# Substitutions in a minibinder against Leptospira VacJ

The starting design is a 79-residue minibinder with three helices, modelled against VacJ from an unclassified Leptospira.

Target sequence, possibly a single domain of the protein: MKVLKLRGNMSIINRSTIILFHKKPLIEWQNSIFPEDTMEYEEDFFQNDQAHVYLIPEFDFEENVDTWLKENYIHIFEDVLEDWCTNEALWPKNLTYAMFKDWFHINYQSMVLDTLDEPIIKDDDDDFFEDEED

Starting design: SLSPEEQAQEEEDRAQLHRYLMKLFEQQAIQAGLLPSANDDPEENAKRFSKAGREAVVAAIRPTADAIVDQYFAELNAQ

Predicted complex (target, then binder):
Amino acid sequence: MKVLKLRGNMSIINRSTIILFHKKPLIEWQNSIFPEDTMEYEEDFFQNDQAHVYLIPEFDFEENVDTWLKENYIHIFEDVLEDWCTNEALWPKNLTYAMFKDWFHINYQSMVLDTLDEPIIKDDDDDFFEDEED
Amino acid sequence: SLSPEEQAQEEEDRAQLHRYLMKLFEQQAIQAGLLPSANDDPEENAKRFSKAGREAVVAAIRPTADAIVDQYFAELNAQ
Repeated sequence: MKVLKLRGNMSIINRSTIILFHKKPLIEWQNSIFPEDTMEYEEDFFQNDQAHVYLIPEFDFEENVDTWLKENYIHIFEDVLEDWCTNEALWPKNLTYAMFKDWFHINYQSMVLDTLDEPIIKDDDDDFFEDEED
Repeated sequence: SLSPEEQAQEEEDRAQLHRYLMKLFEQQAIQAGLLPSANDDPEENAKRFSKAGREAVVAAIRPTADAIVDQYFAELNAQ
């Protein structure tokens, strides 16, 4: 059925996204806490699976993305740090928004498309999803 | 022929198309220099773009998006 020519390939969702690519300060931190397993920093955004992608709210005006990040960056920063090191004692102390912007290249994308017909599942509510799916 | 499920699906499909068109036209306006990009320096954006000017651009886009959505479903429903 041709009800959704736009949808014939994908559906837009009510979110936007940021893509975080780490910059040199993150690698310097990793090397400081794991000196026997050091890495060189390479600006290679397209050849590895090390970017972090986060769904964030839609914004009527894109300048409001920075305002939102100022209020919400800490949990994102901590999520990335945990991916690199689960021992919080080794994390940098006193995280700031200035540090967040220094440690990451932040790319904003307003258009997020879902290619599947099924709802997005959030694993923290699995019991309720089973009942609703029936 | 006029099932409630078919009406609800069309309303959802209209909202999807409208959301897509608004984002597309806003992206085109950014490329044309009429709206700021979140990927640019926020301080420079604040110097070059006023809130009222941004609102006016979006308001100018909306009737075109509305018309495209209405035309698309009028044609689809006429078979």

The binder's first helix lies across target I12 and M111, with R19 and K23 forming salt bridges to target E58. The loop after it rests on target E62, V65 and Y108. Helix 2 touches target D66, and helix 3 meets target F61 and E63.

All structures and effects described here come from computation, and none has been measured in an experiment. Each step is made on the baseline, the best design so far, and compared with it. Residues belong to the binder unless marked as the target's.

## Step 1: R to Q at position 19, E to D at 26

R19 touches target I12 and pairs with target E58, while E26 has no lasting contact. Predicted affinity is about unchanged, and the baseline stays. Q19 hydrogen bonds to target E58 and Y20 to target R7, perhaps offsetting the lost salt bridge and the approach of D26 to the like-charged target E62.

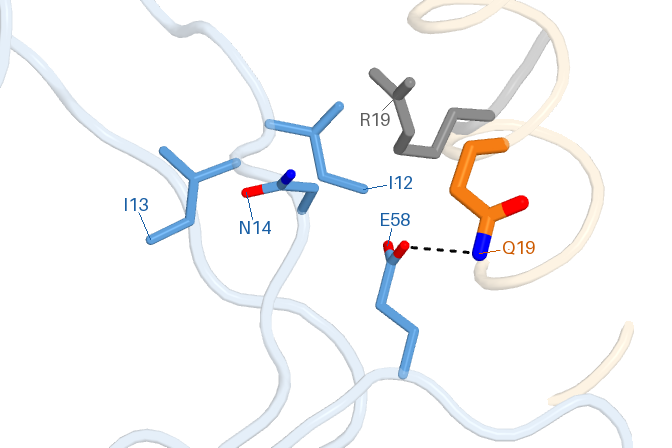
R to Q at position 19 by target I12, N14 and E58, with the old side chain gray, the new one orange and target residues blue. These views use one predicted model apiece and draw its polar contacts as dashes; a bond that most other predictions lack is treated as absent in the text.

## Step 2: Q to M at position 27, R to K at 62

Q27 hydrogen bonds to target S110, and R62 has no regular partner. The pair leaves predicted affinity much the same and is not kept. M27 rests against target M111, apparently an even trade of polar for nonpolar contact.

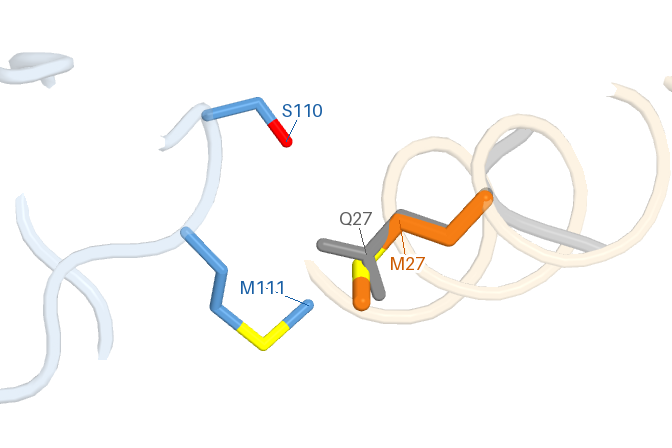
Q to M at position 27 beside target S110 and M111.

## Step 3: K to E at position 23, Y to H at 72, L to M at 76

K23 pairs with target E58 and bonds to the backbone of target R15 and S110. Y72 grazes target L4, and L76 is unengaged. Predicted affinity decreases sharply, so all three are dropped. No reliable pose emerges. An acid facing target E58 is the likeliest cause, though it is not tested alone.

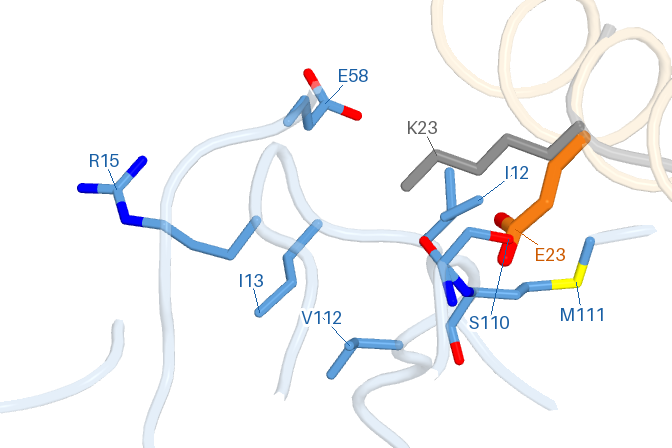
K to E at position 23, overlaid on the earlier pose near target R15, E58 and S110.

## Step 4: Y to I at position 20, E to I at 55, L to W at 76

Y20 lies against target L6, I12 and M111, and E55 against target F61, while L76 has no partner. This variant decreases predicted affinity and is set aside. Its placement is uncertain, but isoleucine may be too small to span the tyrosine's hydrophobic patch.

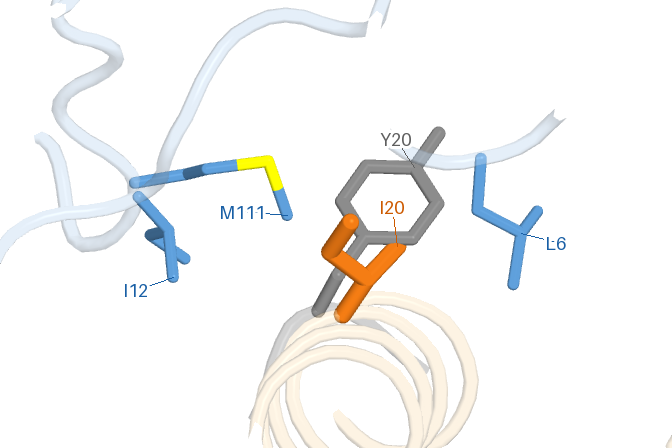
Y to I at position 20 among target L6, I12 and M111.

## Step 5: P to A at position 42, R to T at 54

P42 touches target D66. R54 lies on target F61 and forms a salt bridge with target E63. Predicted affinity increases, and both substitutions enter the baseline. A42 still touches target D66, and T54 hydrogen bonds to target E63. A compact side chain may fit better at 54, though the contacts offer no clear explanation.

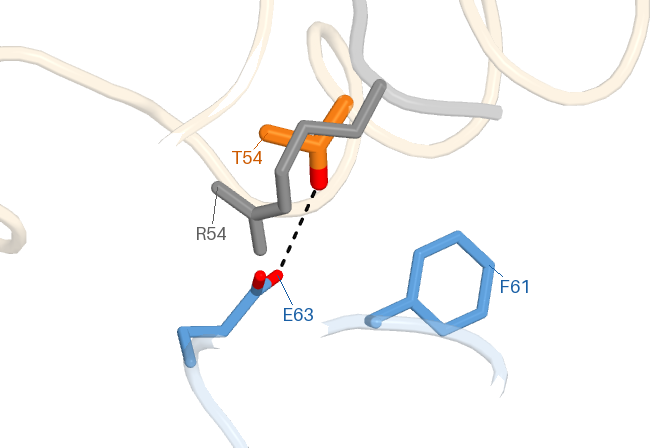
R to T at position 54 with target F61 and E63.

## Step 6: E to F at position 6, Y to F at 20

E6 has no lasting contact, whereas Y20 covers target L6, I12 and M111. The result is a decrease in predicted affinity, and neither is kept. F20 reaches only target M111, and Q16 lets go of target I12, suggesting that the tyrosine hydroxyl helps seat helix 1.

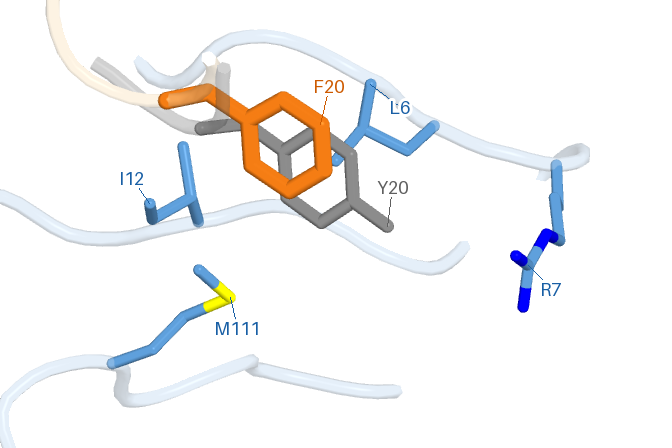
Y to F at position 20 near target L6, R7, I12 and M111.

## Step 7: E to A at position 6, R to L at 19, A to R at 38

E6 is unengaged, R19 pairs with target E58, and the A38 backbone bonds to target E62. Predicted affinity holds roughly level, leaving the baseline as it is. L19 preserves the arginine's packing, and R38 bonds to the backbone of target D60 and E63. Those bonds may balance the losses, which include A42's contact with target D66.

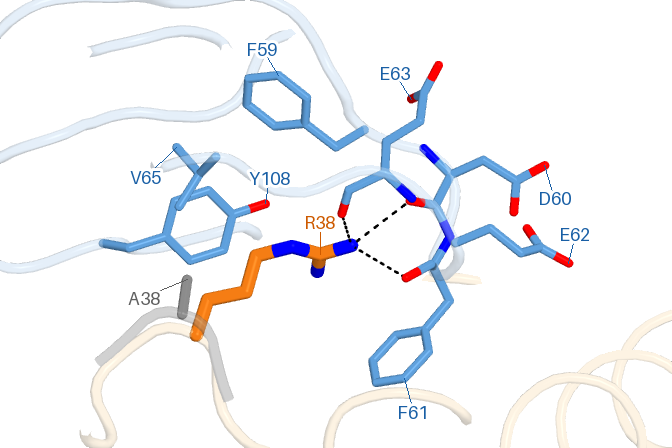
A to R at position 38 amid target D60, E62, E63, V65 and Y108.

## Step 8: I to M at position 30, N to H at 39

I30 touches target E62, and N39 bonds to the backbone of target Y108. Predicted affinity decreases, and the pair is discarded. The binder shifts, bringing M30 onto target F61 and loosening helix 1 from target I12. H39 still touches target Y108 but lacks the hydrogen bond, which may help position the loop.

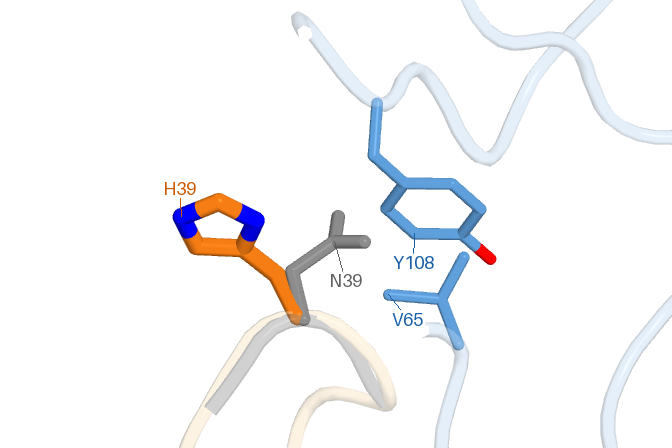
N to H at position 39 by target V65 and Y108, with the old binder overlaid on the new pose.

## Step 9: Q to E at position 9, I to V at 30

Q9 contacts target M1, and I30 contacts target E62. Together the substitutions decrease predicted affinity, so the baseline stands. Neither new residue holds a contact, and the pose moves much as in step 8. Both steps replace I30, hinting that it steadies the orientation.

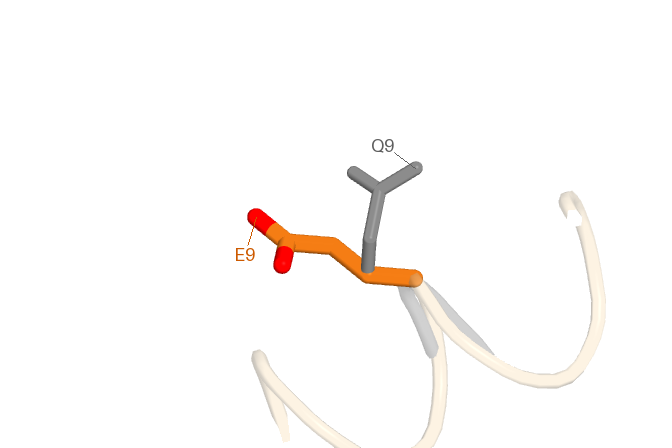
Q to E at position 9, with the old binder overlaid on the new pose and no target residue nearby.

## Step 10: A to E at position 15, A to V at 65

Neither alanine consistently meets the target. Predicted affinity shows no clear change, and the alanines stay. The replacements are also out of contact, which may explain this, although R19 and K23 lose some interactions.

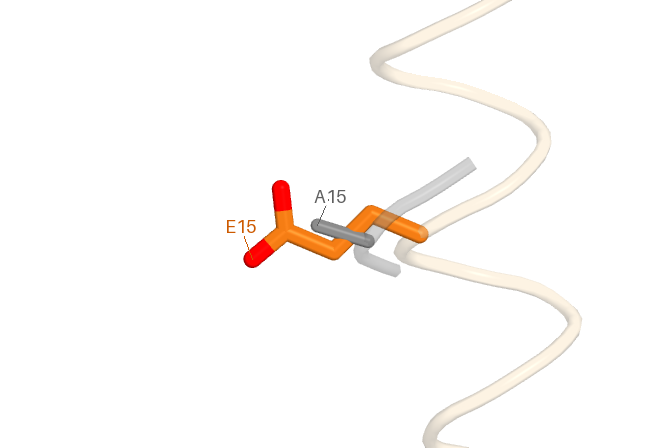
A to E at position 15, with no target residue close enough to draw.

## Step 11: A to P at position 42, K to E at 47, P to A at 63

A42 touches target D66, while K47 and P63 have no stable partners. An increase in predicted affinity makes this the new baseline. The restored P42 also touches target D66, and R62 gains a salt bridge to target D60. Removing a proline from helix 3 may regularize it and so position the neighboring arginine.

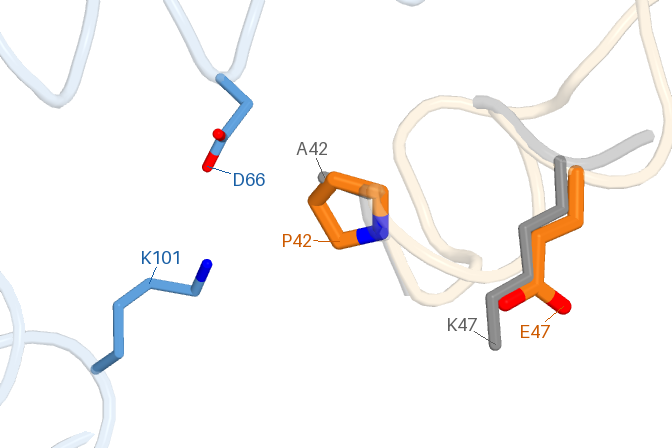
A to P at position 42 and K to E at 47, with target D66 and K101.

## Step 12: Q to D at position 16, R to M at 19

Q16 touches target S11 and bonds to the backbone of target I12, and R19 pairs with target E58. Predicted affinity decreases steeply, and both are rejected. D16 loses contact, while M19 meets target I12 and E58 without a salt bridge. Since other variants tolerate uncharged residues at 19, the short, charged aspartate is the stronger suspect.

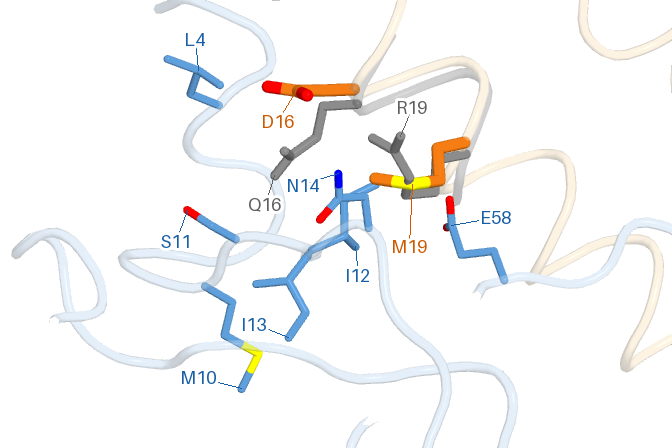
Q to D at position 16 and R to M at 19 near target S11, I12 and E58.

## Step 13: Q to A at position 27, E to D at 55

Q27 now only brushes target S110 and M111, and E55 rests on target F61. A large decrease in predicted affinity rules out the pair. A27 makes no lasting contact, and D55 leaves target F61 and sits near target E62. Lost packing and charge repulsion probably both contribute.

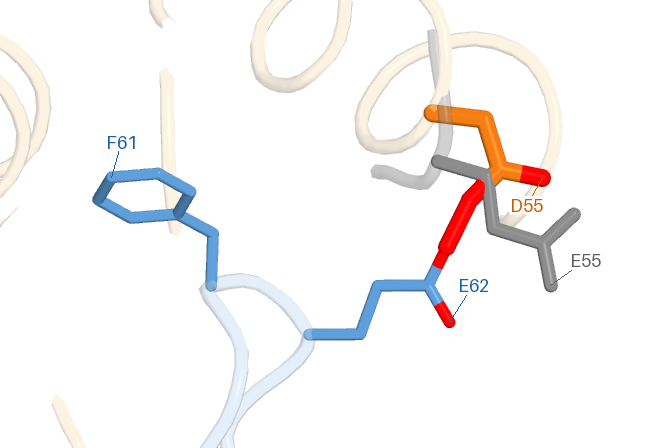
E to D at position 55 beside target F61 and E62.

## Step 14: Q to L at position 16, E to R at 26, T to S at 54

Q16 bonds to target I12, E26 skims target F59 and D60, and T54 lies on target F61. Predicted affinity stays about the same, and nothing is carried forward. S54 retains its contact, and R26 gains a salt bridge and a backbone hydrogen bond with target D60. L16 scarcely reaches target I12, possibly cancelling that gain.

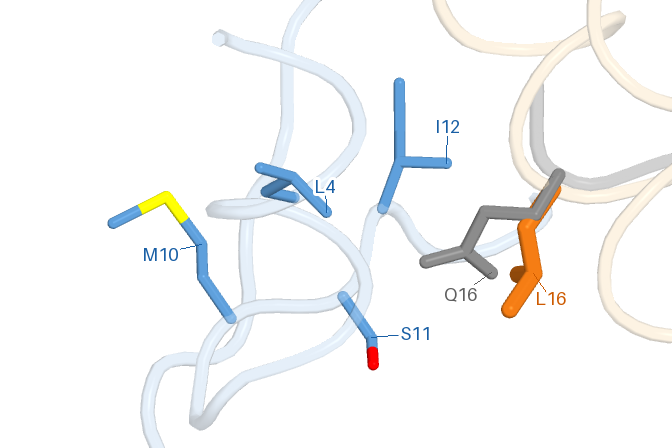
Q to L at position 16 with target L4, M10, S11 and I12.

## Step 15: S to N at position 37, A to L at 38, P to R at 42

S37 grazes target E62, A38 nestles among target E62, V65 and Y108, and P42 meets target D66. Here predicted affinity decreases, and the baseline is retained. In a shifted pose, L38 trades target E62 for target F61, E55 loses that ring, and R42 only brushes target D66. The added bulk may displace the loop, although arginine at 38 is tolerated in step 7.

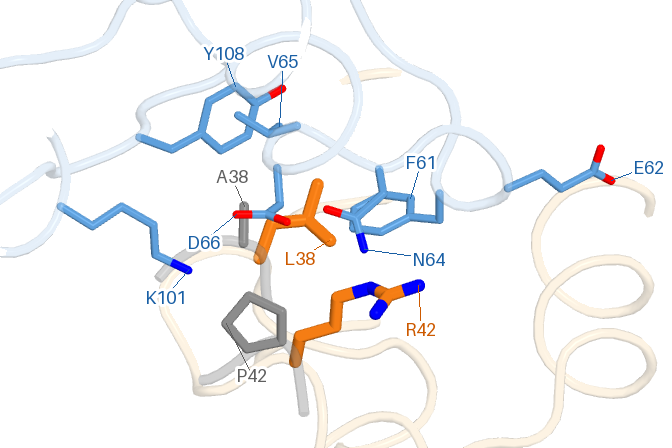
A to L at position 38 and P to R at 42 by target F61, V65, D66 and Y108.

## Step 16: K to E at position 23, A to R at 38, P to G at 42

K23 pairs with target E58, A38 bonds to target E62, and P42 touches target D66. Predicted affinity decreases greatly, and the variant is dropped. It cannot be placed with confidence. The charge reversal shared with step 3 again seems the main cause.

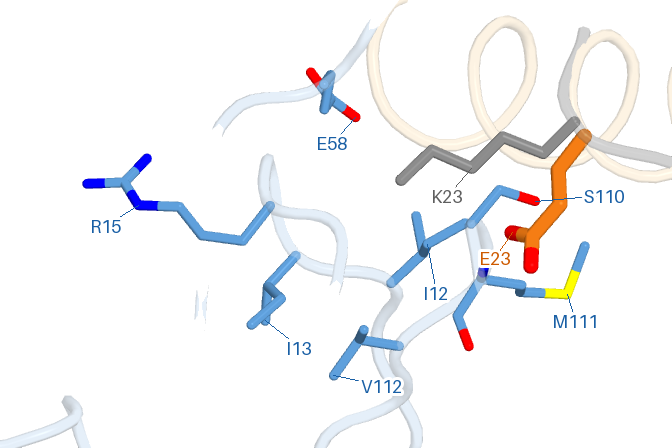
K to E at position 23, superposed on the earlier pose by target I12, E58 and M111.

## Step 17: D to E at position 13, N to Q at 39

D13 has no persistent contact in this baseline, while N39 bonds to the backbone of target Y108. The outcome is a steep decrease in predicted affinity, and neither is adopted. No dependable pose is found. Each side chain grows by just one methylene, so, taken with step 8, the bond at 39 may require asparagine's exact reach.

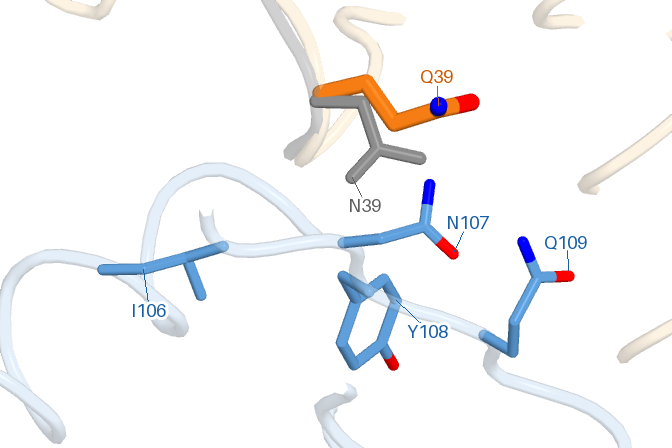
N to Q at position 39, overlaid on the earlier pose near target N107 and Y108.

## Step 18: S to R at position 37, P to D at 42

S37 lightly touches target E62, and P42 sits against target D66. Predicted affinity decreases strongly, so the baseline holds. Neither replacement keeps a contact. N39 gains target N107, but A38, E55 and R62 lose target V65, F61 and D60, respectively. Repulsion between D42 and target D66 is a plausible cause.

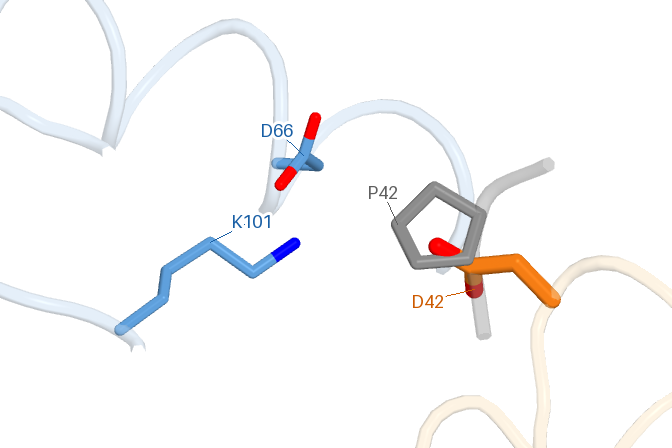
P to D at position 42 with target D66 and K101.

## Step 19: Q to N at position 16, E to K at 26

Q16 contacts target S11 and I12, and E26 skims target F59 and D60. Predicted affinity increases, and both join the baseline. N16 touches target I12 without the former hydrogen bond. K26 bonds to the backbone of target F59 and D60, and K23 gains a bond to that of target I13. Lysine probably suits this acidic loop, though its effect is not isolated and the variant with arginine brings no net gain.

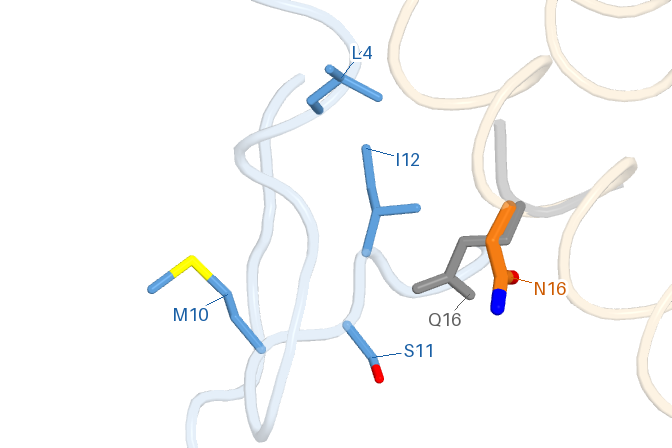
Q to N at position 16 near target S11 and I12.

## The final design

The design from step 19 is the best overall, with a large increase in predicted affinity over the start. It carries the new residues N16, K26, E47, T54 and A63.

Final sequence: SLSPEEQAQEEEDRANLHRYLMKLFKQQAIQAGLLPSANDDPEENAERFSKAGTEAVVAAIRATADAIVDQYFAELNAQ

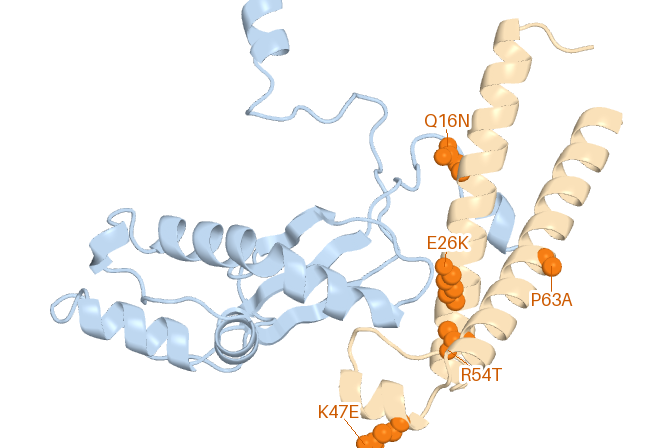
The final complex, with the target pale blue, the binder pale orange and side chains that differ from the start as orange spheres.

## What VacJ wants from a binder

Every step combines substitutions, so preferences at single positions are inferred. On helix 1, the predictions favor lysine at 23 for target E58 and the nearby backbone, tyrosine at 20 over target L6, I12 and M111, and isoleucine at 30 against target E62. They also favor a neutral amide at 16 together with lysine at 26. Position 19 is more permissive.

Further along, they favor A38 and N39 against target Y108, and proline or alanine at 42 by target D66. On helix 3, a compact residue at 54 joins E55 and V58 around target F61, while R62 pairs with target D60.

The predictions argue against shrinking Y20 or resizing N39. Above all, they disfavor glutamate at 23 and aspartate at 16, 42 or 55, in keeping with a target site that is already rich in acids.